Biochemist: The target is large ribosomal subunit protein uL24c: MINVRVINKKRRIQKYKVSVKSGDTIKVISGKYKNIVAKVLRVLKYSNEIIVKGVNIKIKHIKPVRDNEMGSLKSLEFPINISKVVLLESRKKE

The starting minibinder is: SDLDEMLSLFMSPEAARMMRRFIEDVIRNAGDDLERYRAIARRYLDDVRRNASPEDIELFEYFVDQIEEQYQ

Predicted structure:
């Protein structure tokens, strides 16, 4: 009777173990941004993604119809999956 | 519309709608006033933190921080 390996393909609703942190320098190794070297802005541990300066920018601007200067957003970096990058350099100590 | 649809690629539909409402509220009511921005942001963050998934909270917080930096 062999019950040793019951299971394991199921429980995965977990926080991912992410090997990079904010401020690290990474290189994008696949996709549209391949070969770009940039710093990590934020790590999203629950989705296994990171946000990288200058990469995956969306939301160029939101302006009032009348050209008012108030409150318009310009652009923000959006997440990419951490599998698309490799770490080049950890951030320096403060 | 297009903003909601794009945000839904990265967050739940409900969180995407909340993010859009937040952006519109900021544009309409904060202008260039950082303290009003922070008041609006606190209200939306409180709601999101109580009601949204951890994934949505992470991304919402990132956007709030990035927009705050634009007030510098």
């Amino acid at each position: 009777m062999i019950n040793v390996r019951v299971i394991n393909k199921k429980r995965r609703i977990q926080k991912y173990k992410v090997s990079v942190k904010s401020g690290d320098t990474i290189k994008v190794i696949s996709g549209k941004y391949k070969n770009i070297v940039a710093k990590v802005l934020r790590v999203l541990k629950y989705s296994n993604e990171i946000i990288v300066k200058g990469v995956n920018i969306k939301i160029k601007h939101i302006k009032p119809v009348r050209d008012n200067e108030m409150g318009s957003l310009k652009s923000l970096e959006f997440p990419i999956n951490i599998s698309k990058v490799v770490l080049l350099e950890s951030r320096k100590k403060e | 519309s297009d903003l909601d649809e794009m945000l839904s690629l990265f967050m739940s539909p409900e969180a995407a709608r909340m993010m859009r409402r937040f952006i519109e509220d900021v544009i309409r009511n904060a202008g260039d006033d950082l303290e009003r921005y922070r008041a609006i942001a606190r209200r939306y963050l409180d709601d999101v933190r109580r009601n949204a998934s951890p994934e949505d909270i992470e991304l919402f917080e990132y956007f709030v921080d990035q927009i705050e930096e634009q007030y510098q």

Structural biologist: Every structure and outcome here is a computed prediction, not a laboratory measurement.

Biochemist: Does changing the binder's P to I at position 54 and E to V at position 55 strengthen binding?

Structural biologist: No, predicted binding weakens. Both original residues, in helix 4, rest against target Y46. The mutant cannot be placed reliably, so its contacts are unknown.

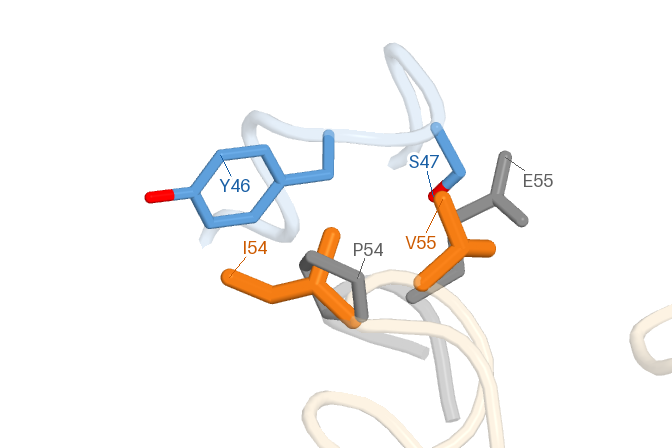
P to I at position 54 and E to V at position 55 near target Y46 and S47, with old side chains gray, new ones orange and target residues blue. Throughout, dashed lines are the polar contacts of just the one model drawn; a bond that most other predictions lack is treated as absent in the text.

Biochemist: Does V to A at position 48 leave binding intact?

Structural biologist: Yes, essentially untouched in the prediction. Neither side chain at this helix 3 position steadily contacts the target, although the binder shifts.

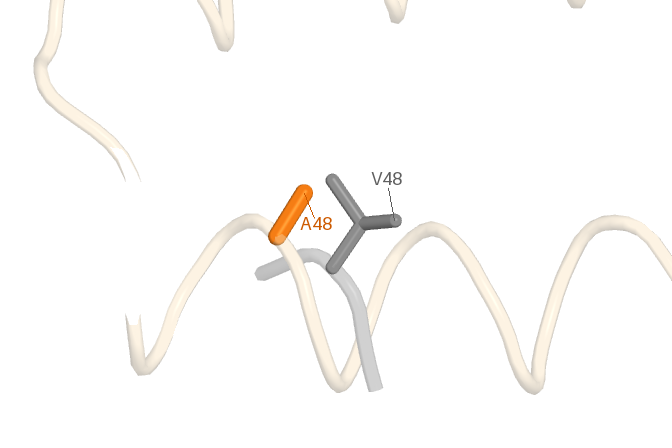
V to A at position 48, with no target residue close enough to draw.

Biochemist: Do M to A at position 6 and F to Y at position 10 make a weaker binder?

Structural biologist: No, a stronger one is predicted, and it becomes the running best. In helix 1, alanine keeps target K58 and F78 but loses I59. Tyrosine keeps target F78 and P79, trading contact with K58 for hydrogen bonds to N56 and the P79 backbone. Its hydroxyl may help, but this pair cannot separate the changes.

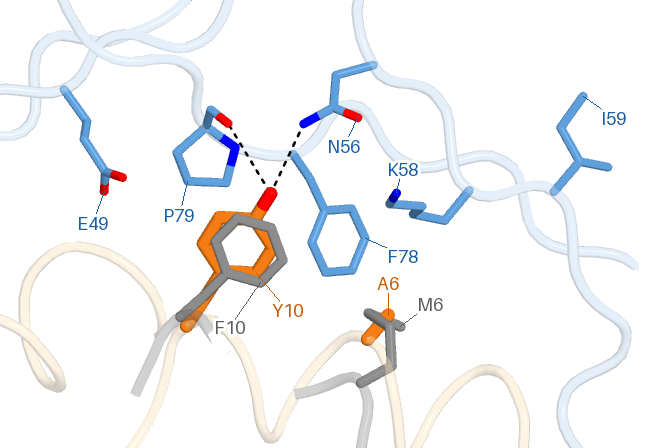
M to A at position 6 and F to Y at position 10, near target N56, K58, F78 and P79.

Biochemist: Do D to E at position 2, I to L at position 27 and E to A at position 55 beat the running best?

Structural biologist: Yes, stronger binding is predicted, and all three carry forward. Position 2 still has no steady contact, position 27 in helix 2 still meets target I62, and position 55 still meets target Y46. The contacts don't explain the gain.

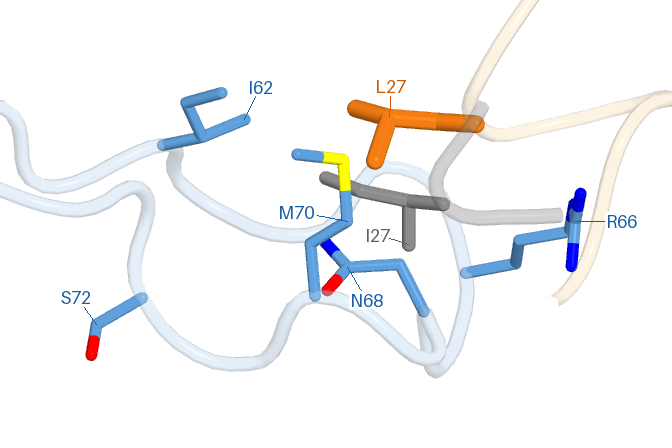
I to L at position 27, near target I62.

Biochemist: Does binding survive E to N at position 58 with Y to W at position 62?

Structural biologist: No, it is predicted to suffer badly, with no reliable placement. Binder E58 normally hydrogen-bonds to the backbone of target K45 and Y46, while binder Y62 lies against target R42 and I51 and bonds to the E77 backbone. Shorter asparagine and bulkier tryptophan could each disrupt this.

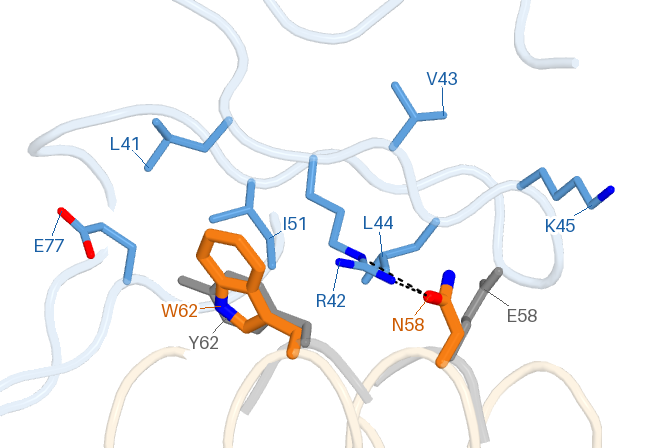
E to N at position 58 and Y to W at position 62, near target R42, K45, I51 and E77.

Biochemist: Do Y to A at position 10 and F to Y at position 63 weaken binding?

Structural biologist: Yes, greatly in the prediction, which finds no dependable arrangement. Alanine removes the ring against target F78 and P79 and the hydroxyl bonded to N56. Position 63 adds a polar group near hydrophobic target L76 and F78. Either could be costly.

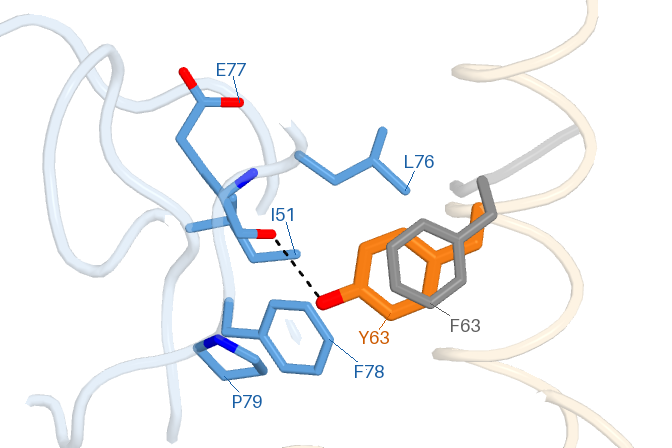
F to Y at position 63, near target L76 and F78.

Biochemist: Do L to V at position 59 and Q to I at position 70 bring stronger binding?

Structural biologist: No, predicted binding falls sharply, and the new contacts are uncertain. Binder L59 normally touches target P79, and binder Q70 meets target K74. Valine may lack the reach, and both replacements branch near the backbone, which helices generally disfavor.

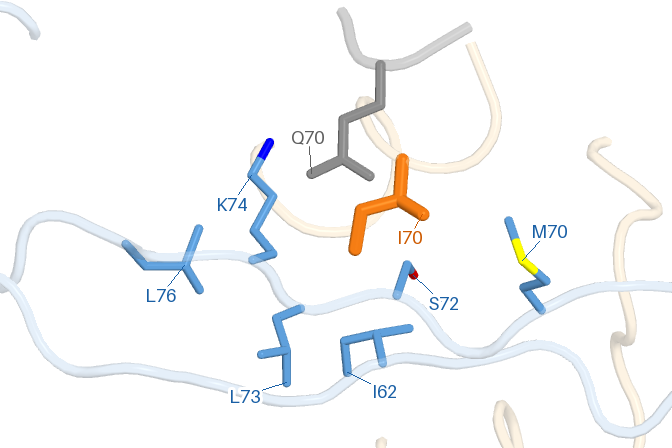
Q to I at position 70, near target K74 and L76.

Biochemist: Do Y to M at position 10 and A to M at position 55 preserve binding?

Structural biologist: No, modelled binding is far weaker, without a trustworthy placement. Methionine cannot reproduce tyrosine's ring against target F78 and P79 or its hydroxyl bond to N56. Added bulk at position 55, beside target Y46, might also matter.

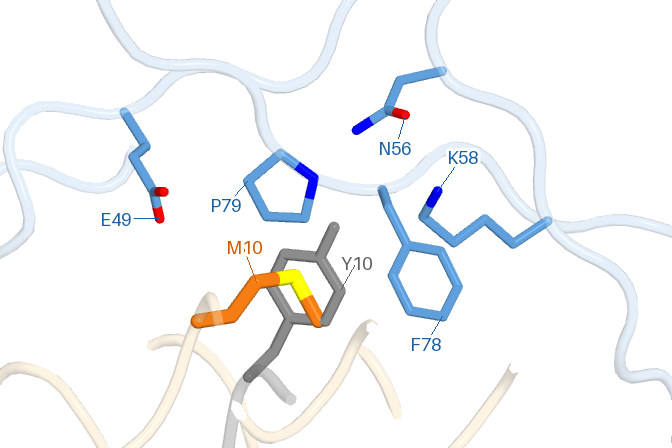
Y to M at position 10, near target N56, F78 and P79.

Biochemist: Does E to M at position 58 alone make a weaker binder?

Structural biologist: Yes, a far weaker one is predicted. Methionine still touches target L44 and Y46 but loses the hydrogen bonds to the K45 and Y46 backbone. Binder Y62 also loses its bond to target E77. Despite new bonds elsewhere, hydrophobic contact apparently cannot replace this carboxylate.

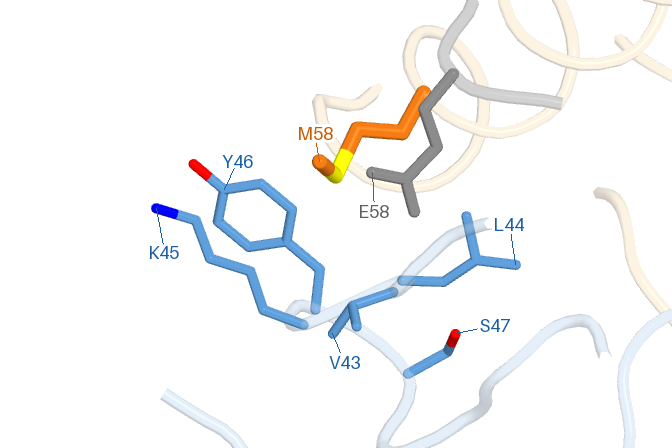
E to M at position 58, near target L44, K45 and Y46.

Biochemist: Does L to E at position 9 strengthen binding?

Structural biologist: Yes, slightly in the prediction, making this the running best. Leucine has no steady contact, whereas glutamate just grazes target K58. Opposite charges may help, though no salt bridge appears.

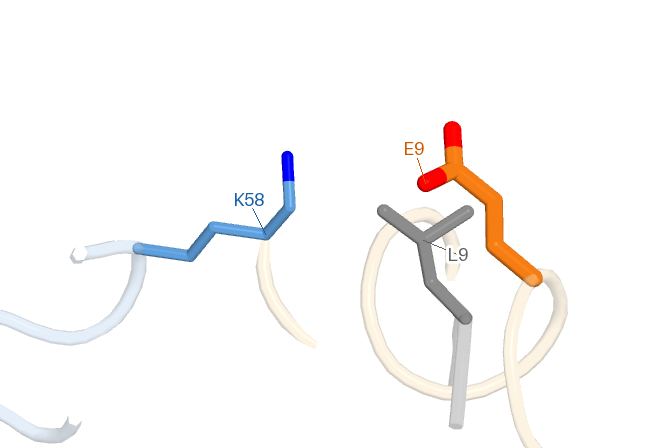
L to E at position 9, near target K58.

Biochemist: Do D to Y at position 32, D to S at position 33 and D to A at position 47 leave binding intact?

Structural biologist: Yes, predicted binding is about the same, so they aren't kept. None of these aspartates steadily contacts the target, and among the replacements only the loop tyrosine does, touching and hydrogen-bonding to target E69. Other contacts come and go without net benefit.

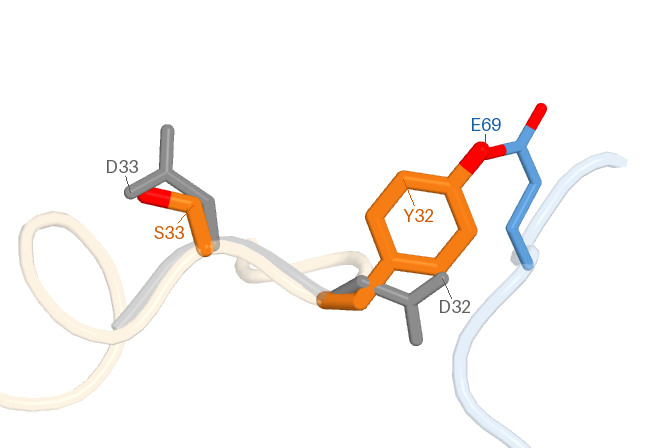
D to Y at position 32 and D to S at position 33 near target E69, with the old binder overlaid on the new placement.

Biochemist: Do E to D at position 24 and D to E at position 65 weaken binding?

Structural biologist: Yes, weaker binding is predicted. Position 24 has no steady contact either way, and position 65 keeps its salt bridge to target R42. Both changes preserve charge, and the contacts offer no clear explanation.

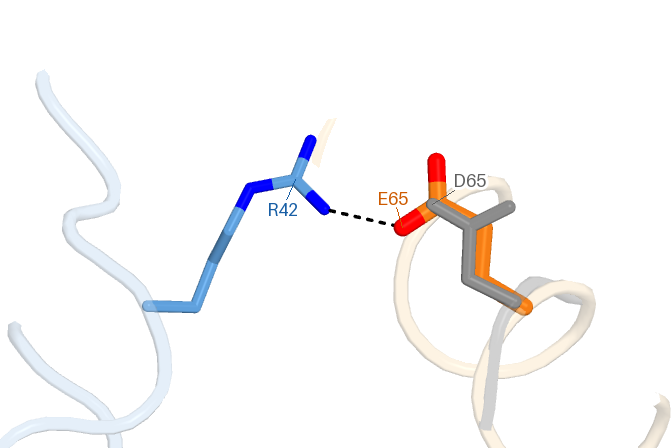
D to E at position 65, near target R42.

Biochemist: Do E to N at position 58 and E to D at position 61 improve on the running best?

Structural biologist: No, computed binding weakens. Asparagine keeps target L44 but loses Y46 and the backbone hydrogen bonds, while position 61 only brushes target R42 either way. This fits a need for glutamate's reach and charge at position 58, without isolating it.

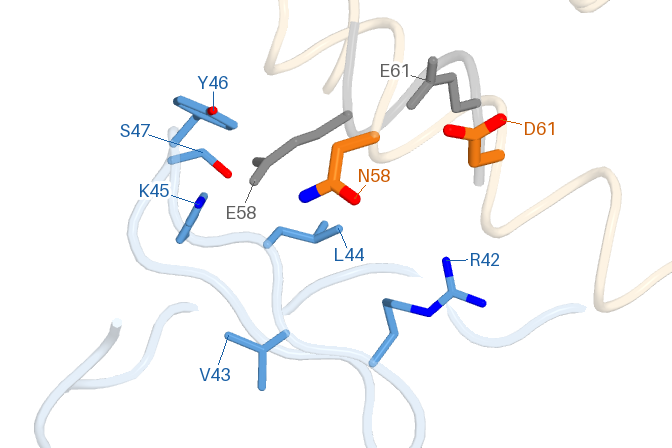
E to N at position 58 and E to D at position 61, near target R42, L44 and Y46.

Biochemist: Does binding hold up with A to M at position 6 and P to M at position 54?

Structural biologist: No, predicted binding is impaired. The binder shifts, and position 6 trades target K58 for K60 while keeping F78. Position 54 still touches target Y46, but without proline's rigidity, which may matter.

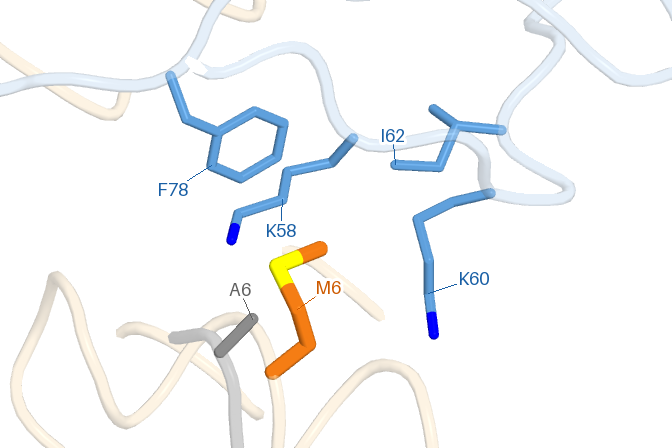
A to M at position 6, near target K58, K60 and F78.

Biochemist: Does reverting L to I at position 27 make a weaker binder?

Structural biologist: No, predicted binding is about unchanged, and leucine stays. Both hydrophobic side chains meet target I62, with isoleucine also reaching P64. The earlier triple change may therefore owe its gain to position 2, position 55 or both.

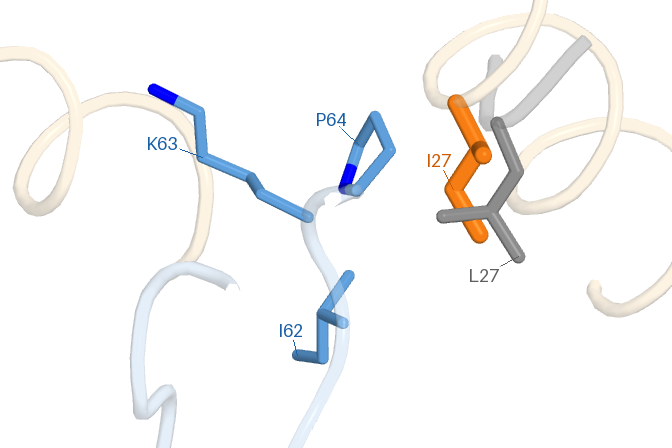
L to I at position 27, near target I62 and P64.

Biochemist: Does F to L at position 63 bring stronger binding?

Structural biologist: No, modelled binding roughly matches the running best, which stays. Leucine keeps target F78 but loses L76 as the binder shifts, suggesting that a hydrophobic side chain can serve here without a ring.

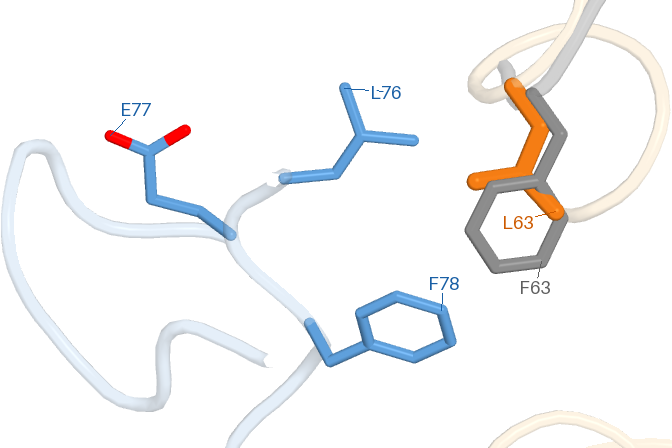
F to L at position 63, near target L76 and F78.

Biochemist: Do A to I at position 6 and I to M at position 67 leave binding intact?

Structural biologist: No, it is predicted to weaken. Position 6 keeps target K58 and F78, while position 67 goes from skimming target L76 to resting against L73 and L76. Binder F63 and Q66 lose target L76, so the new side chains may displace useful contacts.

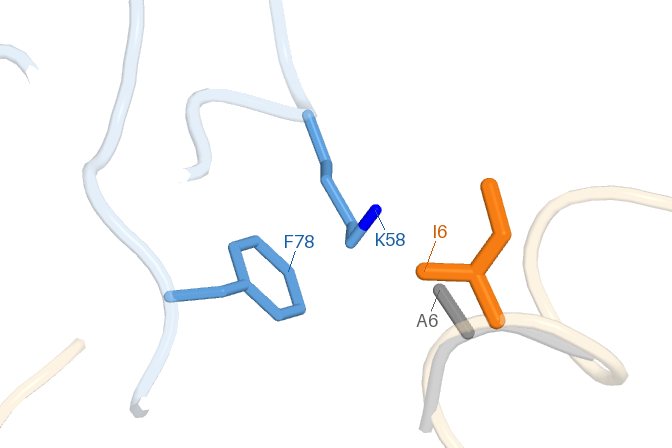
A to I at position 6, near target K58 and F78.

Biochemist: Does Y to L at position 62 weaken binding?

Structural biologist: Yes, in the prediction. Leucine keeps target R42 and I51 and adds L44, but cannot hydrogen-bond to the E77 backbone. Tyrosine's hydroxyl and shape seem worth more than the extra hydrophobic contact.

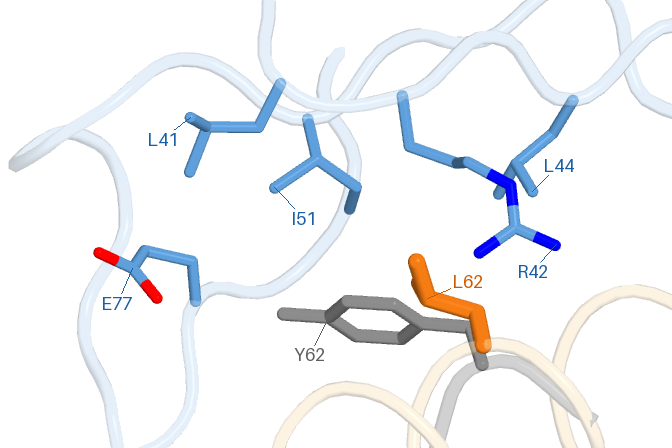
Y to L at position 62, near target R42, L44, I51 and E77.

Biochemist: Does A to M at position 6 alone strengthen binding?

Structural biologist: No, predicted binding is similar, and alanine stays. Methionine adds target I59 to K58 and F78, while the binder shifts and its L3 loses target I59. This suggests that binder Y10 drives the earlier paired gain, and that replacing binder P54 contributes to the loss when both positions 6 and 54 become methionine.

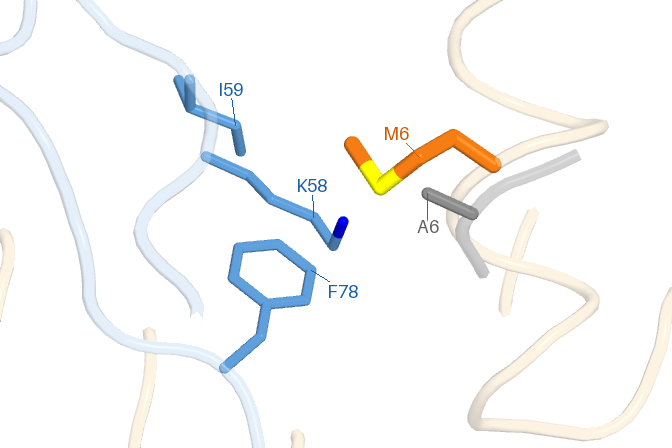
A to M at position 6, near target K58, I59 and F78.

Biochemist: Which design is best overall?

Structural biologist: The one completed by L to E at position 9: SELDEALSEYMSPEAARMMRRFIEDVLRNAGDDLERYRAIARRYLDDVRRNASPADIELFEYFVDQIEEQYQ

Its new residues are E2, A6, E9, Y10, L27 and A55. It is predicted to bind far better than the start, with moderate confidence in the interface.

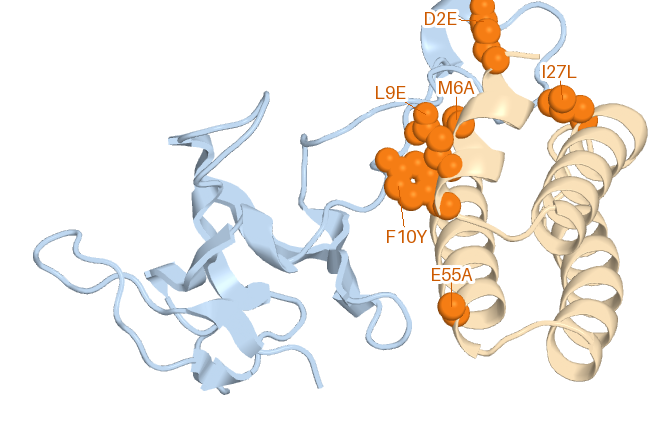
The final complex, with the target pale blue, the binder pale orange and side chains that differ from the start as orange spheres.

Biochemist: What does this target want from a binder?

Structural biologist: The predictions favor hydrophobic contact from helices 1 and 4, secured by hydrogen bonds. That means tyrosine at position 10 for target N56, F78 and P79, glutamate at 58 for the target's K45 and Y46 backbone, and tyrosine at 62 for target R42, I51 and the E77 backbone. Glutamate at 9 helps slightly. Position 6 accepts alanine or methionine, 27 leucine or isoleucine, and 63 phenylalanine or leucine.

They also favor keeping binder P54, L59, D65 and Q70, though that evidence comes only from combined changes. Above all, they argue against trading the hydrogen-bonding side chains at 58, 62 and probably 10 for purely hydrophobic ones.